# Editing a nanobody against an Actinomycetes antitoxin

Target, an antitoxin from Actinomycetes (possibly a single domain): MTTESTYSIVEARARLGAIAREVSATREPVAITDHGQTIAILVSPADALELQEMRAQAAYRSRQARGESAGVPHDEAYRRVFGGDEA

Starting nanobody, numbered sequentially like the target: QVQLVESGGGLVQAGDSLRVSCAGSGFKFLLFVMGWFRQAPGKEREFVASINNDGNTNYADSVRGRFTISRDNAESMMYLQMNSLKPEDTAVYYCAAGDILVRTPEEMRDAFYWGQGTQVTVSS

This is the structural model for those sequences.
């Protein structure tokens, strides 16, 4: 195994193609470091999508907890389909 | 399926030490900031500690110097060593996994995943 979970930026440059293919194949993320600090993490497309979905859900929950307006497309659609009549 | 399972809670005397653990599964530990929160009856959930993927930590002022957070990414484990326990530390302790981008205790409250908690009770 030549792919590790962490590479310096210099090492990653030399091996980027192999690292990217391994991340895609295994779904194991790889950190890229500069002077011992993580500056980027390579992730598979599936994990990237999952992360985007988790972030969207978290942002929605945060807006609801603060009472911010989030729009009402569901409520509006419900009224249009199942809404009662008020004379 | 993502799971966070806490263990190691119990009843101890003031001044004792206790170590609680969190086992994670179904997600890539490297991509998350891990943390502990606690909730006493009738109170809001309170930040205790967090640790990022590089091992950098944050602590609530009430526990700094007494509690130590650590993580083992290879085993998908996080730990909280609690020393010099006080009755005020009595609470349910929750494991949390937050966005890798989290930098503050306030941001950790919007964690993606939460455990079900483990009870810690400190008697006088």

All structures and outcomes here were computed, with a prediction model's interface score judging each round in place of an assay.

## Round 1: K28R and D54S

K28R with D54S was inferior to the starting design, the first baseline, by the score. K28 in CDR1 had formed a salt bridge with target E28, hydrogen-bonded to the R27 backbone and rested against P29. D54 in CDR2 had hydrogen-bonded to both the backbone and side chain of target T38. Arginine kept one charge and serine removed the other, but the variant could not be placed confidently, and neither edit could be singled out.

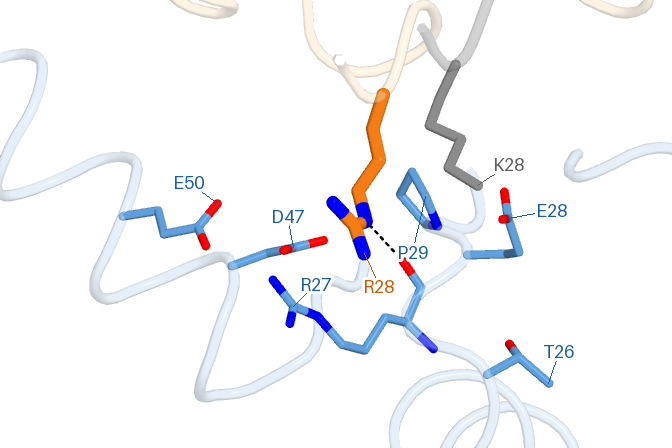
K28R near target R27, E28 and P29, with the old side chain gray, the new one orange and target residues blue. In every panel, a dashed line is a polar contact in that particular model; a bond that most other predictions lack is treated as absent in the text.

## Round 2: D54E

By the score, D54E alone was inferior. Glutamate preserved the charge while adding a methylene, and no reliable pose emerged. The hydrogen bonds to target T38 may have depended on aspartate's shorter reach.

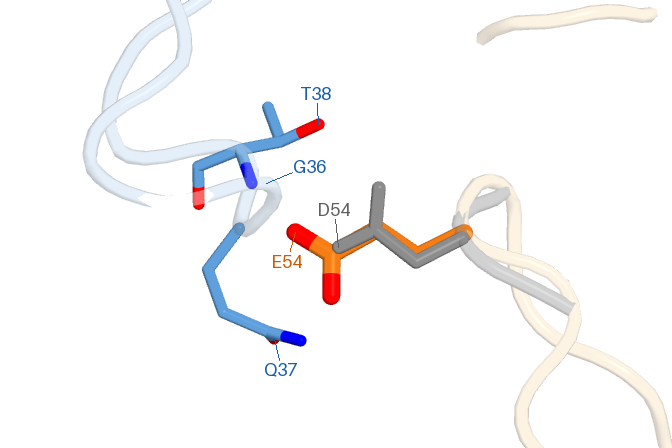
D54E laid onto the baseline pose beside target G36, Q37 and T38.

## Round 3: N53Q and F112D

Combining N53Q and F112D gave a far inferior score. N53 in CDR2 had hydrogen-bonded to target T38, while F112 in CDR3 had lain across L51, M54, R55 and A58 on a target helix. The new pose was uncertain. Putting a small charged group on that largely nonpolar patch was plausibly costly, although the longer glutamine could also have contributed.

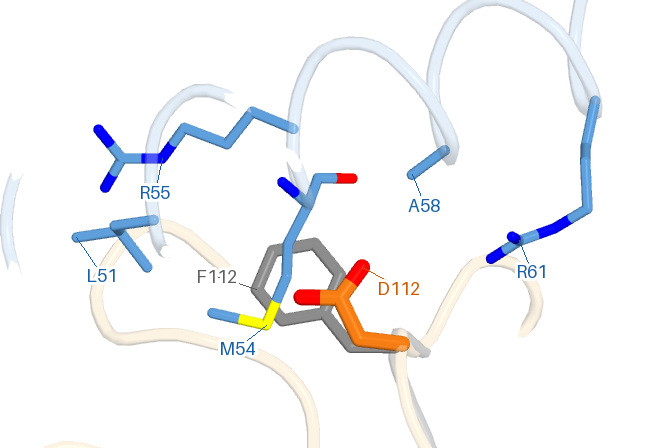
F112D overlaid on the baseline pose, with target L51, M54, R55, A58 and R61.

## Round 4: D54E and Y113S

D54E paired with Y113S scored as inferior. Serine removed the CDR3 ring that had leaned on target M54, and the model found no convincing arrangement. Since D54E was already unfavorable alone, this said little about Y113.

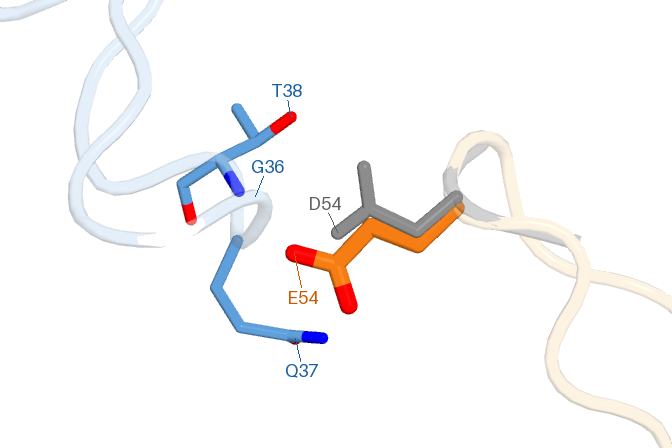
D54E superimposed on the baseline pose near target G36, Q37 and T38.

## Round 5: L31P

L31P was far inferior by the score. This CDR1 leucine had nestled among target P29, I41 and V43, a hydrophobic cluster well suited to it. Proline has less reach and constrains the backbone, either of which might explain why the predicted pose became unreliable.

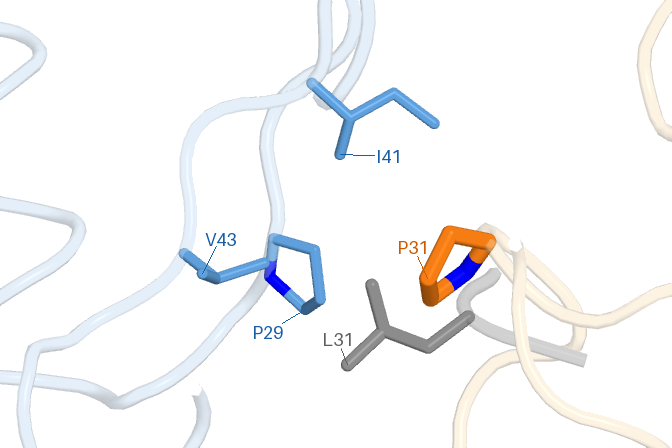
L31P beside target P29, I41 and V43.

## Round 6: L101M and D110Y

The score rated L101M with D110Y, both in CDR3, far inferior. L101 had rested against target R55, and D110 had only grazed A58 and S62. A bulky tyrosine might have crowded that helix, but with two edits and no dependable pose, the cause stayed open.

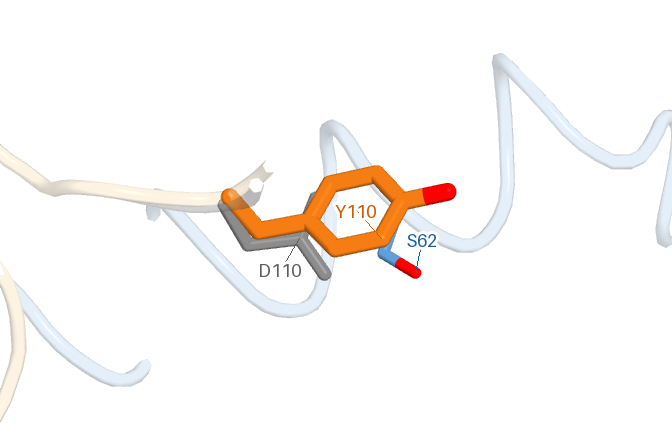
D110Y laid onto the baseline pose near target S62.

## Round 7: L31G

L31G also proved far inferior by the score. Glycine left no side chain to meet target P29, I41 and V43, and the placement was again doubtful. As both flexible glycine and rigid proline fared badly, the missing hydrophobic bulk was the likeliest shared cause.

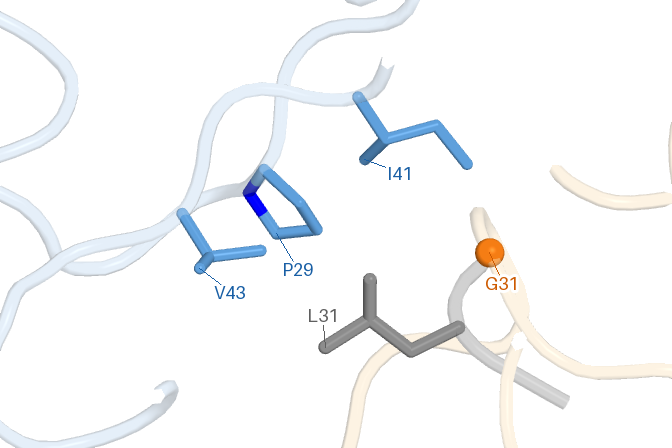
L31G next to target P29, I41 and V43.

## Round 8: D54Q and A111Y

Together, D54Q and A111Y earned an inferior score. Glutamine lengthened and neutralized the side chain that had bonded to target T38. A111 in CDR3 had hydrogen-bonded to target R61 through its backbone, which tyrosine could in principle still do. Without a trustworthy pose, their effects could not be separated.

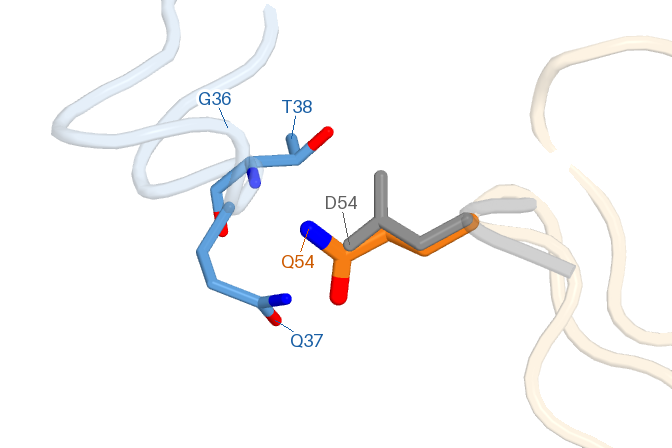
D54Q overlaid on the baseline pose beside target G36, Q37 and T38.

## Round 9: K28N and L101S

K28N with L101S was about level by the score and was not kept. N28 still touched target P29 and hydrogen-bonded to E28, but the salt bridge and the bond to the R27 backbone were gone. S101 gave up leucine's contact with target R55. Neither the charge at 28 nor the bulk at 101 appeared essential, unless the edits offset each other.

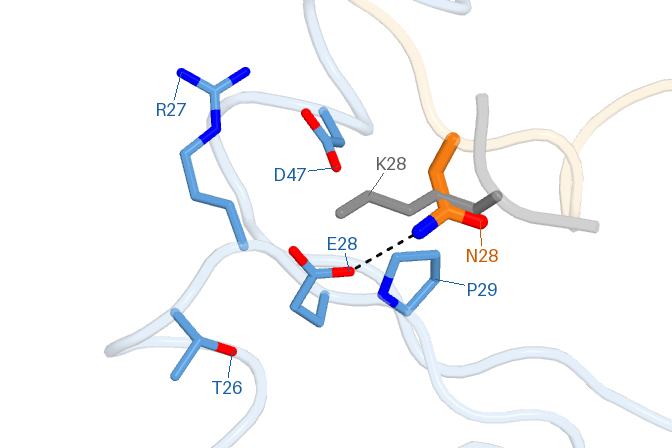
K28N among target T26, R27, E28, P29 and D47.

## Round 10: D54L

On its own, D54L was inferior by the score. Leucine branches like aspartate, but its side chain cannot hydrogen-bond to target T38, and the pose was unresolved. A similar shape apparently was not enough.

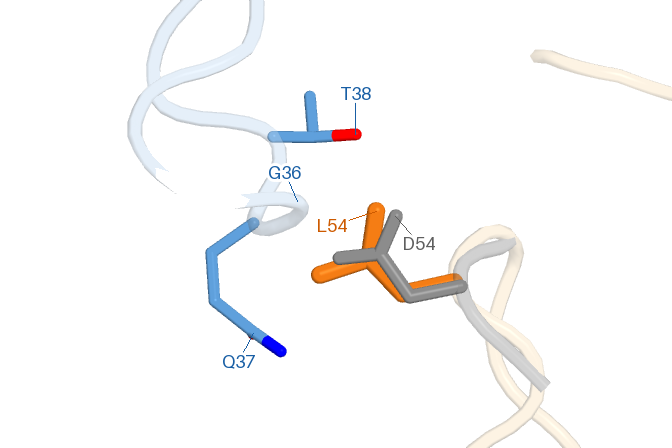
D54L placed on the baseline pose by target G36, Q37 and T38.

## Round 11: D54T

The score for D54T was inferior too. Threonine offered a short polar side chain, yet yielded no secure pose. Alongside the other edits here, this suggested that target T38 favored aspartate's particular combination of length and carboxylate.

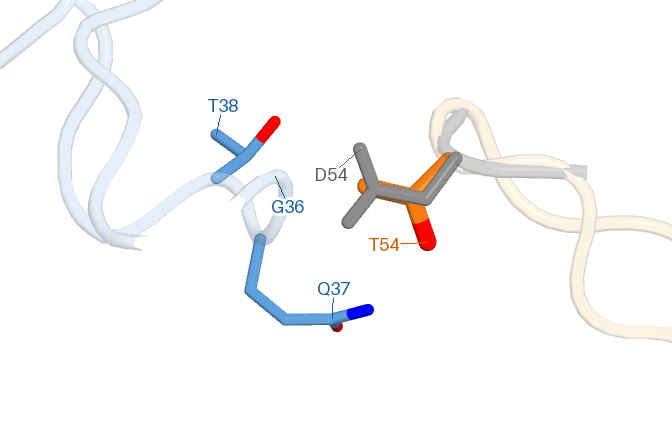
D54T superimposed on the baseline pose near target G36, Q37 and T38.

## Round 12: L30A and F112L

L30A plus F112L came out far inferior by the score. L30 in CDR1 had touched target P29 and A31, while F112 had covered the helical patch around target M54. Both replacements were nonpolar but smaller, so lost packing was a reasonable explanation. The variant lacked a credible pose, and the share due to each edit was unknown.

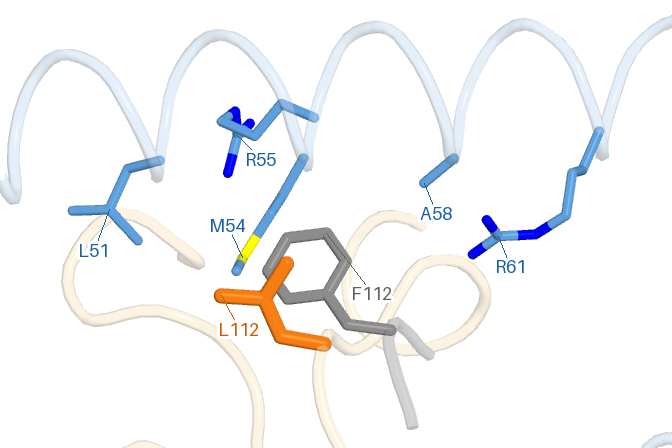
F112L facing target L51, M54, R55, A58 and R61.

## Round 13: F29W

F29W was superior by the score and became the baseline. Neither ring at this CDR1 position made steady contact with the target, but neighboring L30 gained a contact with target I41. The larger tryptophan may have acted indirectly by adjusting the loop.

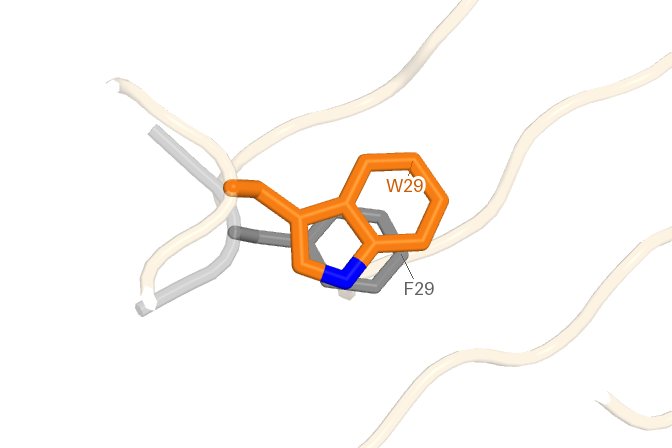
F29W, with no target residue close enough to draw.

## Round 14: F32V

Added to that baseline, F32V was superior by the score and was carried forward. F32 in CDR1 had touched target M54, whereas valine had no lasting target contact. N53 also lost its hydrogen bond to target T38. The contacts did not explain the gain, though they showed that both interactions were dispensable in this model.

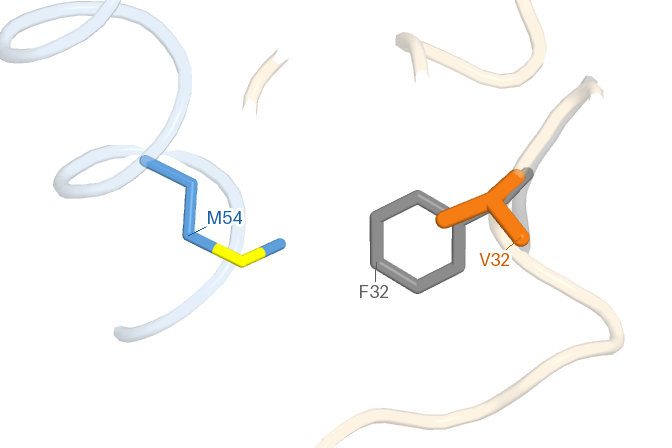
F32V near target M54.

## Round 15: N53I and V102A

The score judged N53I with V102A superior, and both joined the baseline. N53 no longer had a steady partner, but isoleucine packed against target T38, whose methyl group could suit a nonpolar neighbor. Position 102 in CDR3 made no consistent target contact before or after, and L30 lost its contact with target I41. The new packing was a plausible contributor, but N53I was not tested alone.

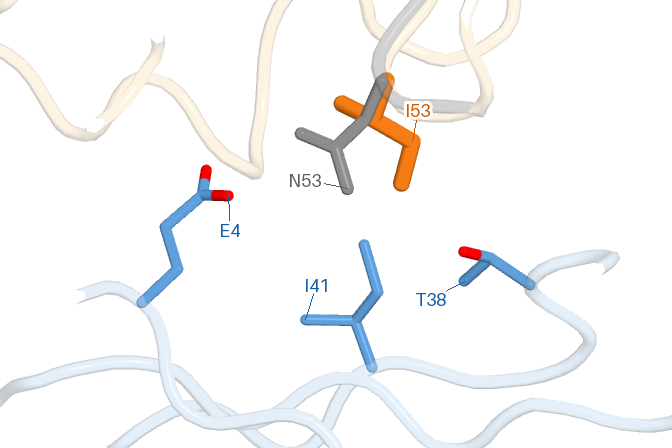
N53I beside target E4, T38 and I41.

## Round 16: V33T and I100V

V33T and I100V were jointly superior by the score, and both were retained. Position 33 in CDR1 had no stable target contact in either form. In CDR3, I100 by then only brushed target I41 and R55, as did valine. The visible gain was I53 reaching target I41, so the pair may have let the loops settle differently.

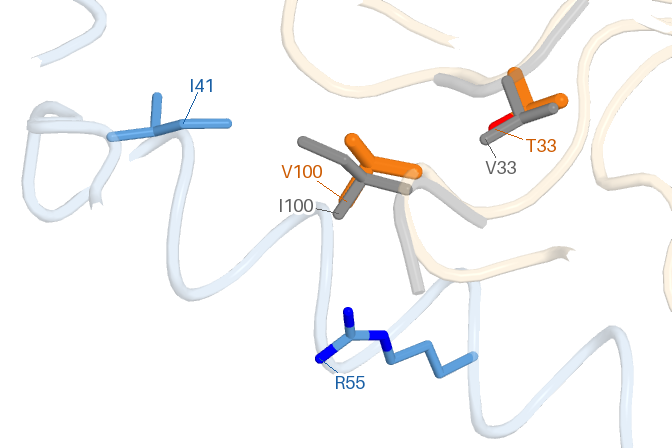
I100V and V33T, shown with target I41 and R55.

## Round 17: L31K

Against this baseline, L31K was far inferior by the score. Lysine kept the contact with target P29 but lost I41 and V43, and the pose shifted. Its charged tip presumably suited the hydrophobic cluster poorly. Like proline and glycine, it did not supply leucine's branched nonpolar bulk.

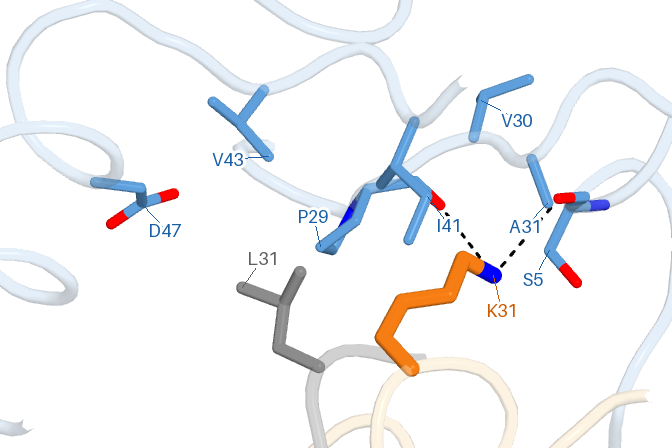
L31K with target S5, P29, V30, A31, I41, V43 and D47.

## Round 18: L30F

With L30F, the score was far inferior. Leucine had been lying against target P29, V30 and A31. Phenylalanine kept P29 and A31 but exchanged V30 for S5. The ring may have fitted this surface less well, although that modest change in contacts did not clearly explain so large a drop.

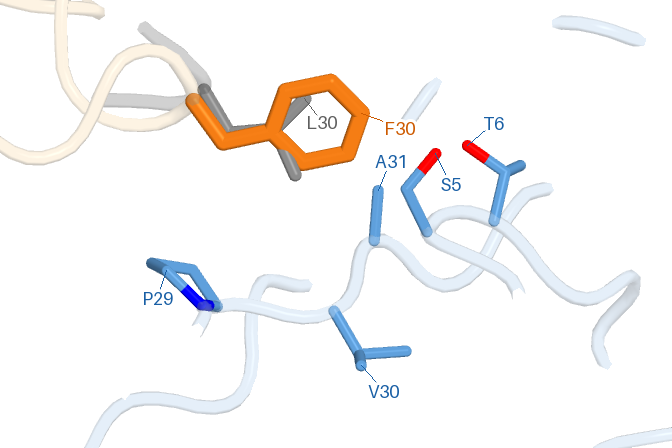
L30F near target S5, T6, P29, V30 and A31.

## What this target wants from a binder

The best design overall came from round 16 and carried F29W, F32V, V33T, N53I, I100V and V102A. It was far superior to the start by the score, with a confidently predicted interface.

Final sequence: QVQLVESGGGLVQAGDSLRVSCAGSGFKWLLVTMGWFRQAPGKEREFVASINIDGNTNYADSVRGRFTISRDNAESMMYLQMNSLKPEDTAVYYCAAGDVLARTPEEMRDAFYWGQGTQVTVSS

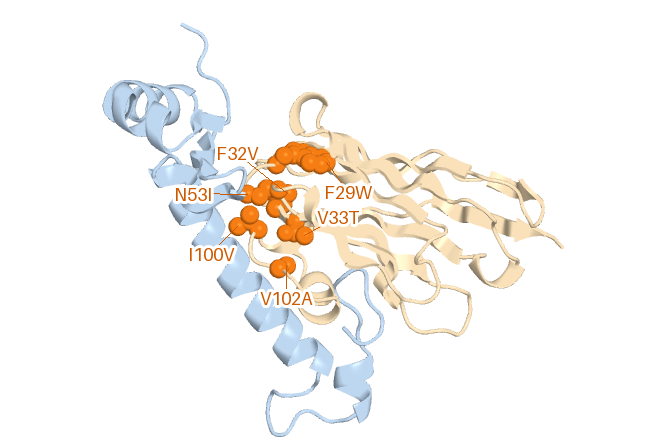
The final complex, with the target pale blue, the nanobody pale orange and side chains that differ from the start as orange spheres.

In CDR1, the predictions favored leucine at 30 against target P29, V30 and A31, and leucine at 31 against P29, I41 and V43. They argued against phenylalanine at 30 and proline, glycine or lysine at 31. K28 supplied a salt bridge to target E28, though a variant with neutral asparagine there held level.

In CDR2, they favored aspartate at 54 for hydrogen bonding to target T38, as every variant replacing it was inferior. Beside it, the best design had nonpolar I53 against target T38 and I41.

In CDR3, the modelled interface paired D99 with target R55, spread F112 over L51, M54, R55 and A58, and set Y113 against M54. Keeping the acid and both rings is the cautious choice, although D99 was never edited and the rings were changed only in pairs with other edits.

Overall, the predictions favored preserving those contacts while tuning the loop residues around them, since most of the retained edits made little or no direct contact with the target.